# Side-chain substitutions in a minibinder against a phasin

The target is a phasin protein from Sulfitobacter.

Target sequence: MSTTEKPTDLAPSMVKLMKSMQGNGLHAPSISGADWMEAMIEMGNEMLNFTADRIKEDVDTQQKLLKAKEITDVQKIQTAFFQKAMDDYAAEYARLLDIGKSLMDKPQAHTVPV

Starting minibinder: MEFKLFRIIDEAGIDFFKELFKNPDKAEESAKKLRKTVKEAIKDDDVSDEALRMVEEFLDSIEEIVR

Folding the sequences together gives this model.
């Protein structure tokens, strides 16, 4: 009963994954320091890209609102902004989760033993 | 219609992810702060019912992450 098709036990929330990484990675000998550092750099890079993408969307939305003539135009712009934001946040959550899971799957890494 | 509402929501969401990354032990406090900040920003704006629904779905998703 190794990893199953139900990953909820492994990462029922991002919080538990992040706590596992901090508690075991930097301070625990079971995860390579180099592998931990690479994962943290990759997550930091992802967060920077995400921030840049969201700022671009904010600016693009501002430009559309300056051109809007009717309240229905404003409503369309609002809806597109929020839809894109929800999509972007879901994708960012998934990418960060994948990075954390890849660290925990490395041969020298240990999940916290029971 | 105010551009700053969108900026406030995005800044709060980005800050939540940054705080989660730095201090996961405080994730529930960060999620509460996010909801408070967003609700206060909405209170002073004319936000459509559709946008309010989307914002509530977003806040609910964030609370799912911290559970």
């Amino acid at each position: 009963m190794s990893t199953t098709e139900k990953p909820t036990d492994l990462a029922p929330s991002m919080v538990k994954l992040m706590k596992s990484m901090q508690g075991n990675g930097l301070h625990a000998p079971s995860i390579s320091g180099a592998d931990w550092m690479e994962a943290m750099i990759e997550m930091g890079n992802e967060m920077l890209n995400f921030t840049a993408d969201r700022i671009k969307e904010d600016v693009d939305t501002q430009q559309k609102l300056l051109k809007a003539k009717e309240i229905t135009d404003v409503q369309k712009i609002q809806t597109a902004f929020f839809q894109k934001a929800m999509d972007d946040y879901a994708a960012e959550y998934a990418r960060l989760l994948d990075i954390g899971k890849s660290l925990m799957d490395k041969p020298q890494a240990h999940t916290v033993p029971v | 219609m105010e551009f700053k509402l969108f900026r406030i929501i995005d800044e709060a969401g980005i800050d939540f992810f940054k705080e989660l990354f730095k201090n996961p032990d405080k994730a529930e406090e960060s999620a509460k702060k996010l909801r408070k900040t967003v609700k206060e920003a909405i209170k002073d704006d004319d936000v459509s019912d559709e946008a309010l629904r989307m914002v509530e779905e977003f806040l609910d998703s964030i609370e799912e992450i911290v559970r």

All structures and binding outcomes here are computed, not measured.

## The helical contact face

R7F is predicted to be beneficial relative to the starting design. The arginine in binder helix 1 only grazes target D58, whereas phenylalanine lies against both D58 and Q62. A broad ring probably covers this polar surface better than a flexible charged chain does. Although binder F6 loses contact with target Q78, this variant becomes the running best.

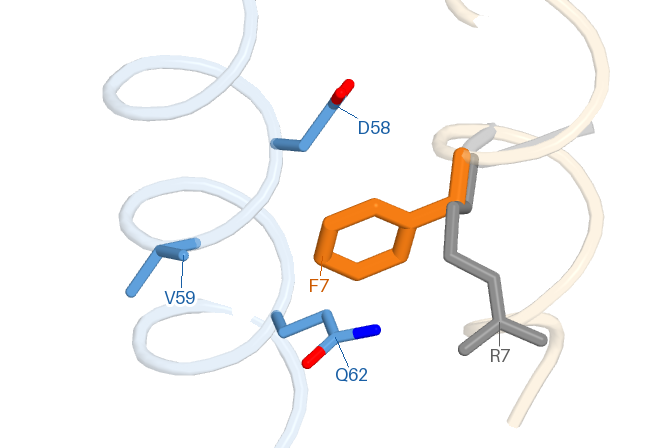
R7F beside target D58, V59 and Q62, with the old side chain gray, the new one orange and target residues blue. Dashes in these pictures mark polar contacts in a single prediction; the text counts only contacts that most of the models share.

F21V+V55I is also predicted to be beneficial. In helix 1, valine keeps the contacts with target M18, M43 and M47 and the backbone hydrogen bond to Q22, while trading L96 for M40. In helix 3, isoleucine meets target F82 as valine did. Either substitution could improve the hydrophobic fit, and both are carried forward.

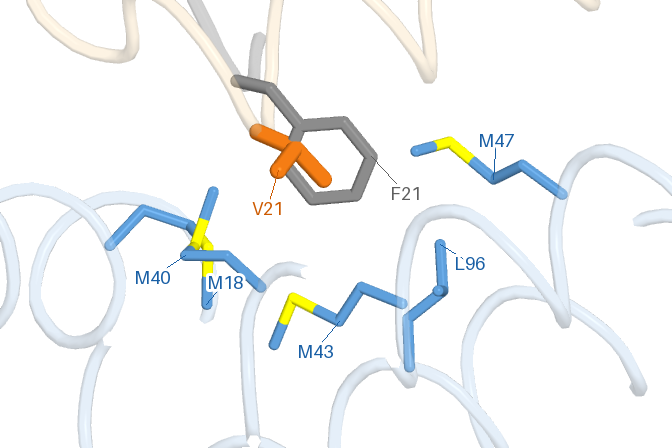
F21V among target M18, M40, M43, M47 and L96.

I9A+V21A is predicted to be strongly deleterious. In helix 1, position 9 retreats from target F82 to a glancing contact, and position 21 loses its hydrogen bond and nearly all contact with the target methionines. Alanine is probably too short to fill these spaces, though the two effects cannot be separated.

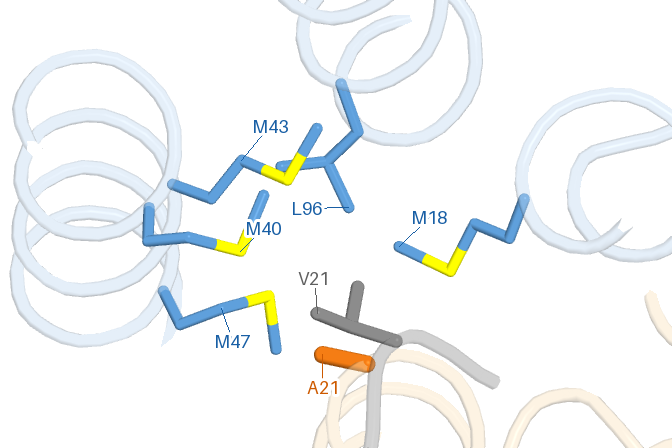
V21A with target M18, M40, M43, M47 and L96.

For F6Y, the prediction is neutral. The helix 1 ring still sits against target T61, L65, F81 and F82, and now also hydrogen-bonds to Q78. That bond may only repay the cost of taking a hydroxyl out of water. The running best keeps F6.

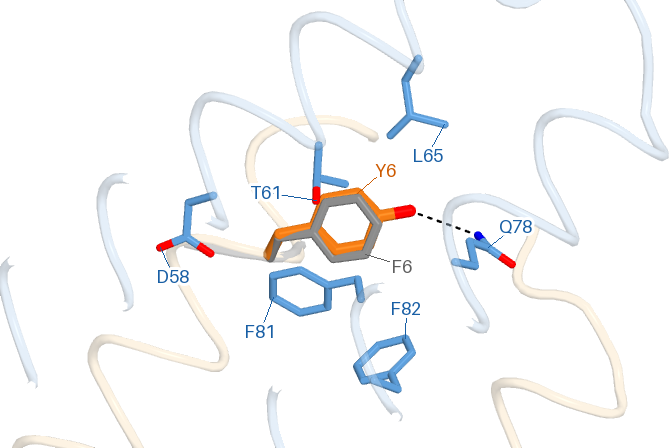
F6Y near target D58, T61, L65, Q78, F81 and F82.

## Helix 3 and its flanking loops

R67H is likewise predicted to be neutral and is not kept. At the binder's C-terminus, arginine has no stable partner and histidine merely brushes target S13, so neither seems to contribute much.

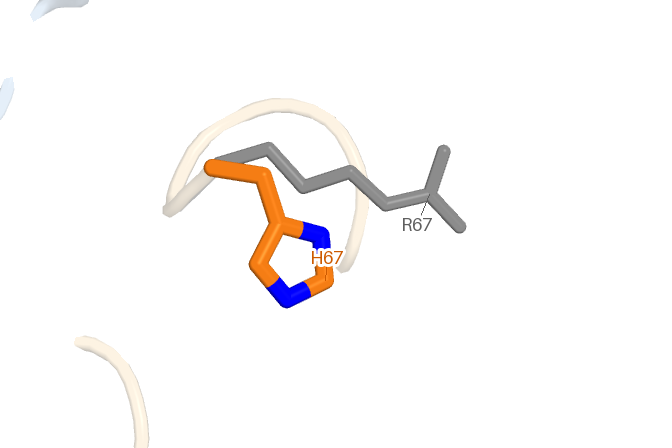
R67H, with no target residue close enough to be drawn.

E50R+I65A is predicted to be deleterious. In helix 3, arginine makes fuller contact with target T79, but position 65 leaves target Y93 for T8 and A11. Binder F3, L20 and E57 also lose contacts. Removing a large aliphatic group from the tyrosine is a plausible cause, although E50R may share responsibility.

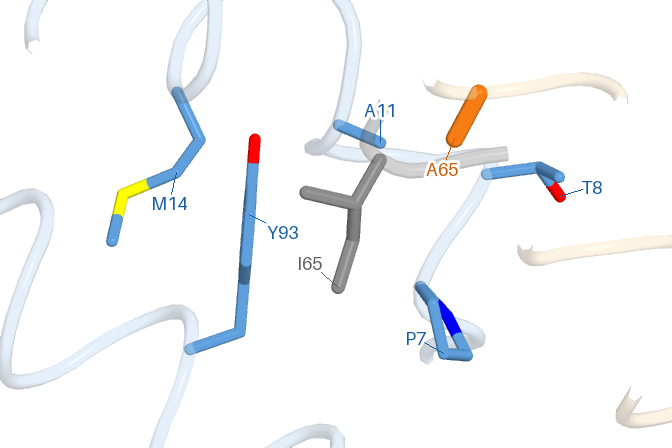
I65A with target P7, T8, A11, M14 and Y93.

The prediction for S48T+I55W is deleterious too. The loop serine hydrogen-bonds to target Q78, while threonine retains only the contact with Q75. Tryptophan extends from target F82 to A85 and M86, but binder F6 loses F82. Crowding by the larger ring or loss of the loop's hydrogen bonds could outweigh the added reach.

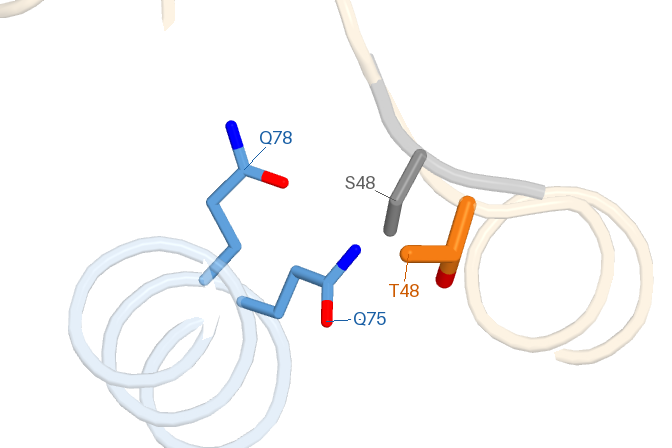
S48T beside target Q75 and Q78.

## Acidic side chains and the aromatic patch

D10S+K22R is predicted to be strongly deleterious. In helix 1, D10 forms a salt bridge with target R54 and hydrogen-bonds to Y89, despite the like charge of nearby target D58. Binder K22 makes a backbone hydrogen bond to target Q22. The variant cannot be placed reliably, so its contacts are unknown. Loss of the salt bridge is a likely cause, but K22R is not ruled out.

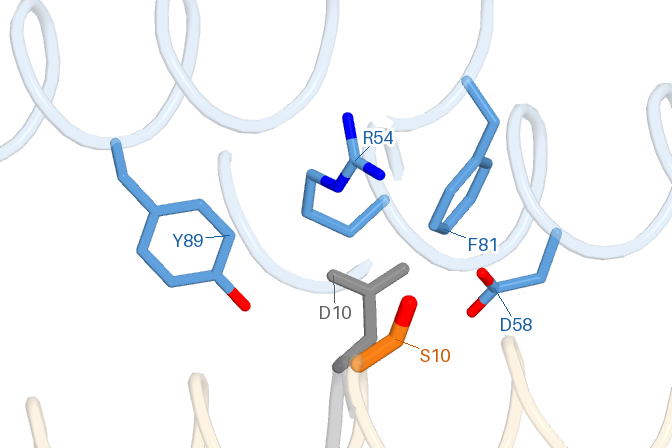
D10S overlaid on the earlier design's pose, with target R54, D58, F81 and Y89.

D46E comes out as neutral in the prediction, and D46 stays. The loop aspartate makes a backbone hydrogen bond to target Q78, whereas glutamate finds no lasting contact, suggesting that this bond is dispensable.

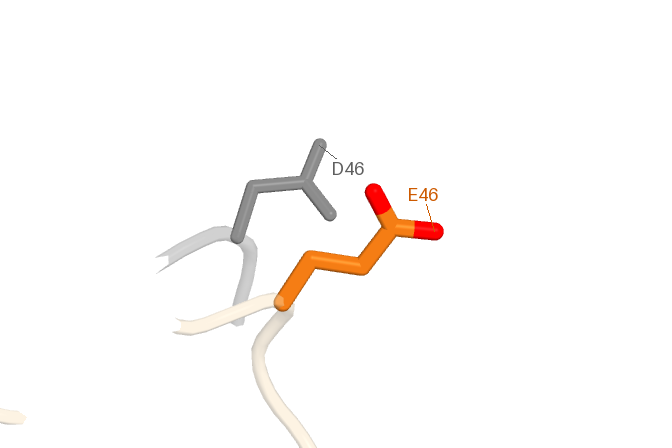
D46E, with no target residue near enough to show.

I9L+F58Y is predicted to be deleterious. Leucine still meets target F82, and the helix 3 tyrosine still meets target M86 and Y89, while binder E57 loses M86. Such similar contacts do not explain the result, though altered branching or a partly buried hydroxyl might.

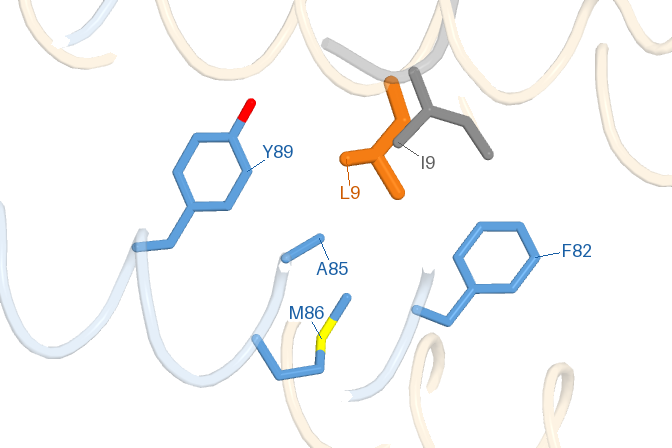
I9L near target F82, A85, M86 and Y89.

I65L is predicted to be beneficial and joins the running best. Isoleucine rests on target Y93 alone; leucine adds A90 and a backbone hydrogen bond to Y93. Along helix 3, binder F58 gains target A85 and binder S61 gains target M86, although binder D10, L20 and D46 give up interactions. Moving the branch point away from the backbone may let this helix settle closer.

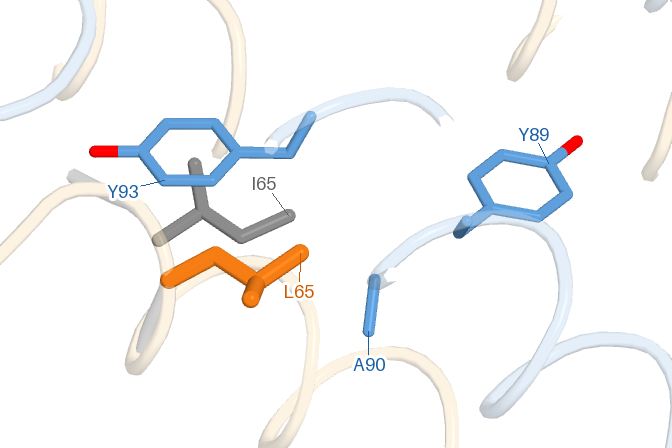
I65L with target Y89, A90 and Y93, the old binder overlaid on the new pose.

## The middle of helix 1

For F17N+L65I, the predicted effect is strongly deleterious. Binder F17 nestles among target F50, Y89, E92, Y93 and L96, a largely hydrophobic patch that the small, polar asparagine only skims. Isoleucine hardly reaches target Y93, and the binder shifts. Reversing the previous gain probably costs something, but the size of the drop suggests that the lost ring matters too.

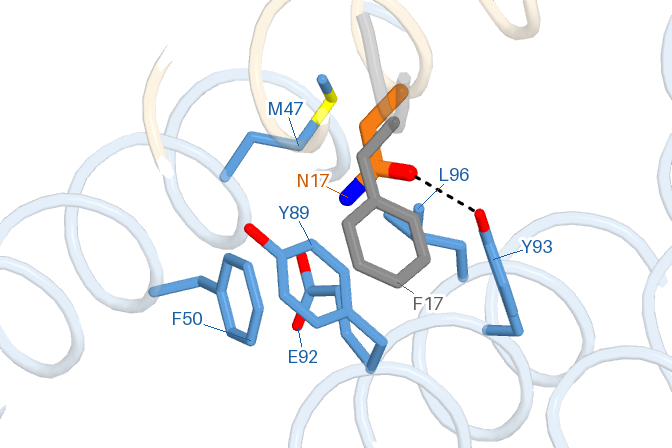
F17N among target M47, F50, Y89, E92, Y93 and L96.

D10H is predicted to be strongly deleterious. Aspartate's links to target R54 and Y89 give way to a complex with no dependable arrangement. This single substitution isolates position 10: histidine, larger and mostly uncharged, presumably cannot replace a compact carboxylate beside arginine.

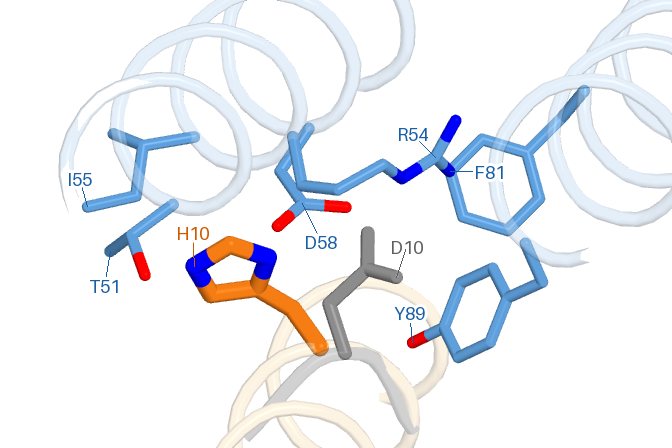
D10H overlaid on the earlier design's pose, with target T51, R54, I55, D58, F81 and Y89.

D10Y+L65Q also receives a strongly deleterious prediction. It removes the charge paired with target R54 and puts a polar side chain where leucine met target A90 and Y93. Again the binder's placement is uncertain. That pattern accompanies every replacement of D10 tried, pointing to the aspartate, though glutamine may add to the damage.

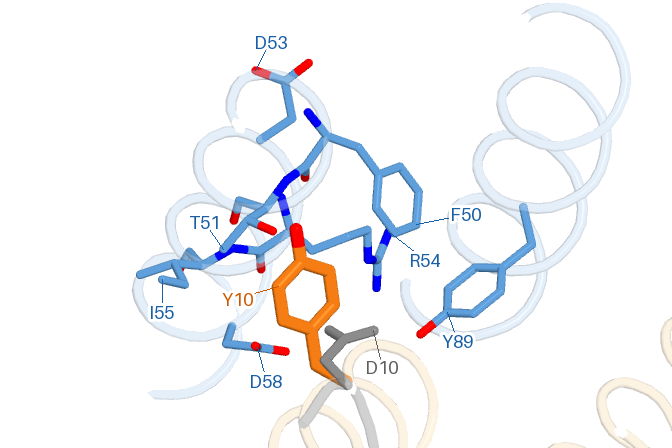
D10Y overlaid on the earlier design's pose, with target F50, T51, D53, R54, I55, D58 and Y89.

## Toward the ends of the interface

A27L is predicted to be strongly deleterious. The helix 2 alanine has no persistent target contact, whereas leucine reaches target V15. Binder L5, L20 and D46 gain interactions, but F58, S61 and I62 lose target A85, M86 and Y89, respectively. The extra bulk may unseat helix 3 in exchange for less useful contacts.

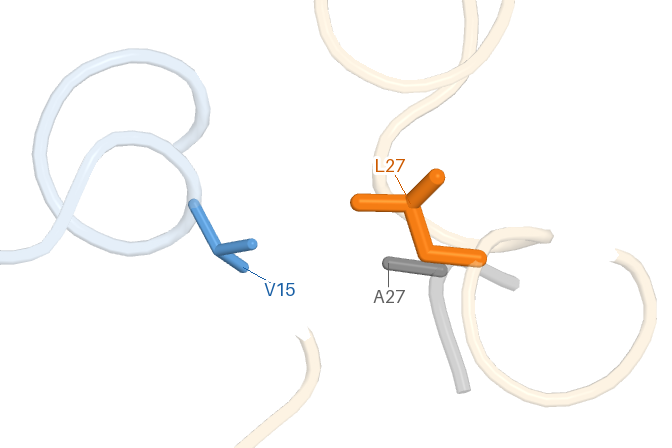
A27L beside target V15, the old binder overlaid on the new pose.

A deleterious effect is predicted for K26V. Neither side chain at this loop position steadily engages the target, yet binder L65 loses its backbone hydrogen bond to target Y93. Direct contacts offer no explanation; valine may alter the loop's shape.

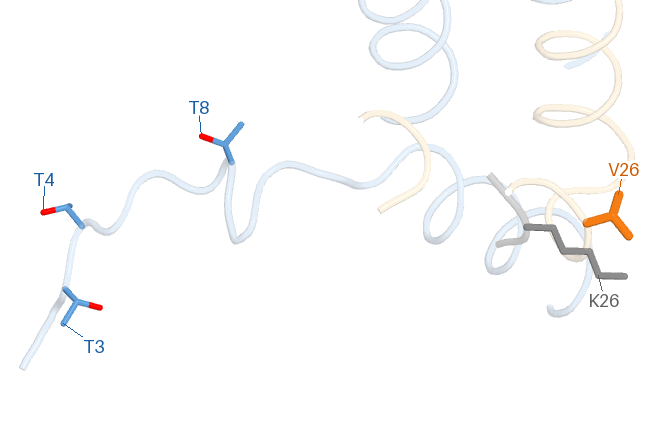
K26V with target T3, T4 and T8.

F6M is predicted to be neutral and is not adopted. Methionine keeps target T61, L65 and F81, adds Q62, and releases Q78 and F82. Binder M1 picks up those released residues, which may compensate.

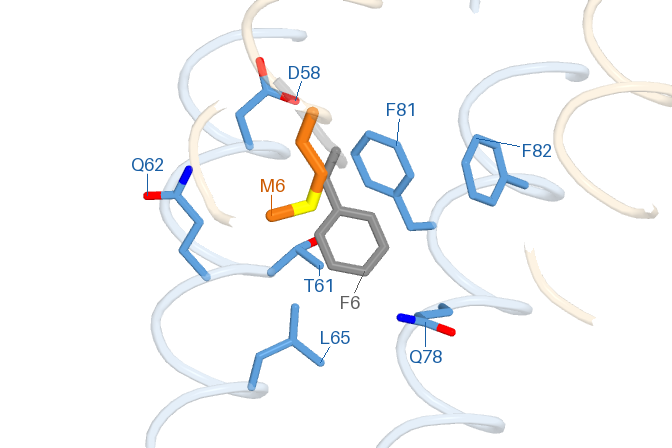
F6M near target D58, T61, Q62, L65, Q78, F81 and F82.

## The whole interface

The overall best design carries R7F+F21V+V55I+I65L, a combination predicted to be strongly beneficial relative to the start, with a confidently modelled interface.

Final sequence: MEFKLFFIIDEAGIDFFKELVKNPDKAEESAKKLRKTVKEAIKDDDVSDEALRMIEEFLDSIEELVR

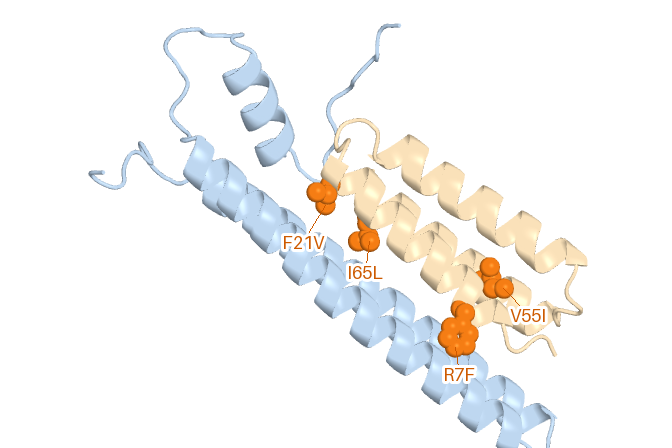
The final complex, with the target pale blue, the binder pale orange and side chains that differ from the start as orange spheres.

The predictions favor a binder with a broad hydrophobic face around a charged anchor, D10, which pairs with target R54 and Y89. On helix 1, they favor phenylalanine at 7 against target D58 and Q62, and accept phenylalanine, tyrosine or methionine at 6. On helix 3, they favor leucine at 65 against target A90 and Y93. Evidence from paired substitutions, which is less certain, supports binder F17 and F58 around target Y89, binder I9 and I55 on target F82, and binder V21 among the target methionines.

They disfavor replacing D10, placing leucine at 27 or valine at 26, and probably shrinking the hydrophobic contacts to alanine or crowding position 55 with tryptophan. Added contacts appear worthwhile only while the aspartate and both contact helices stay seated.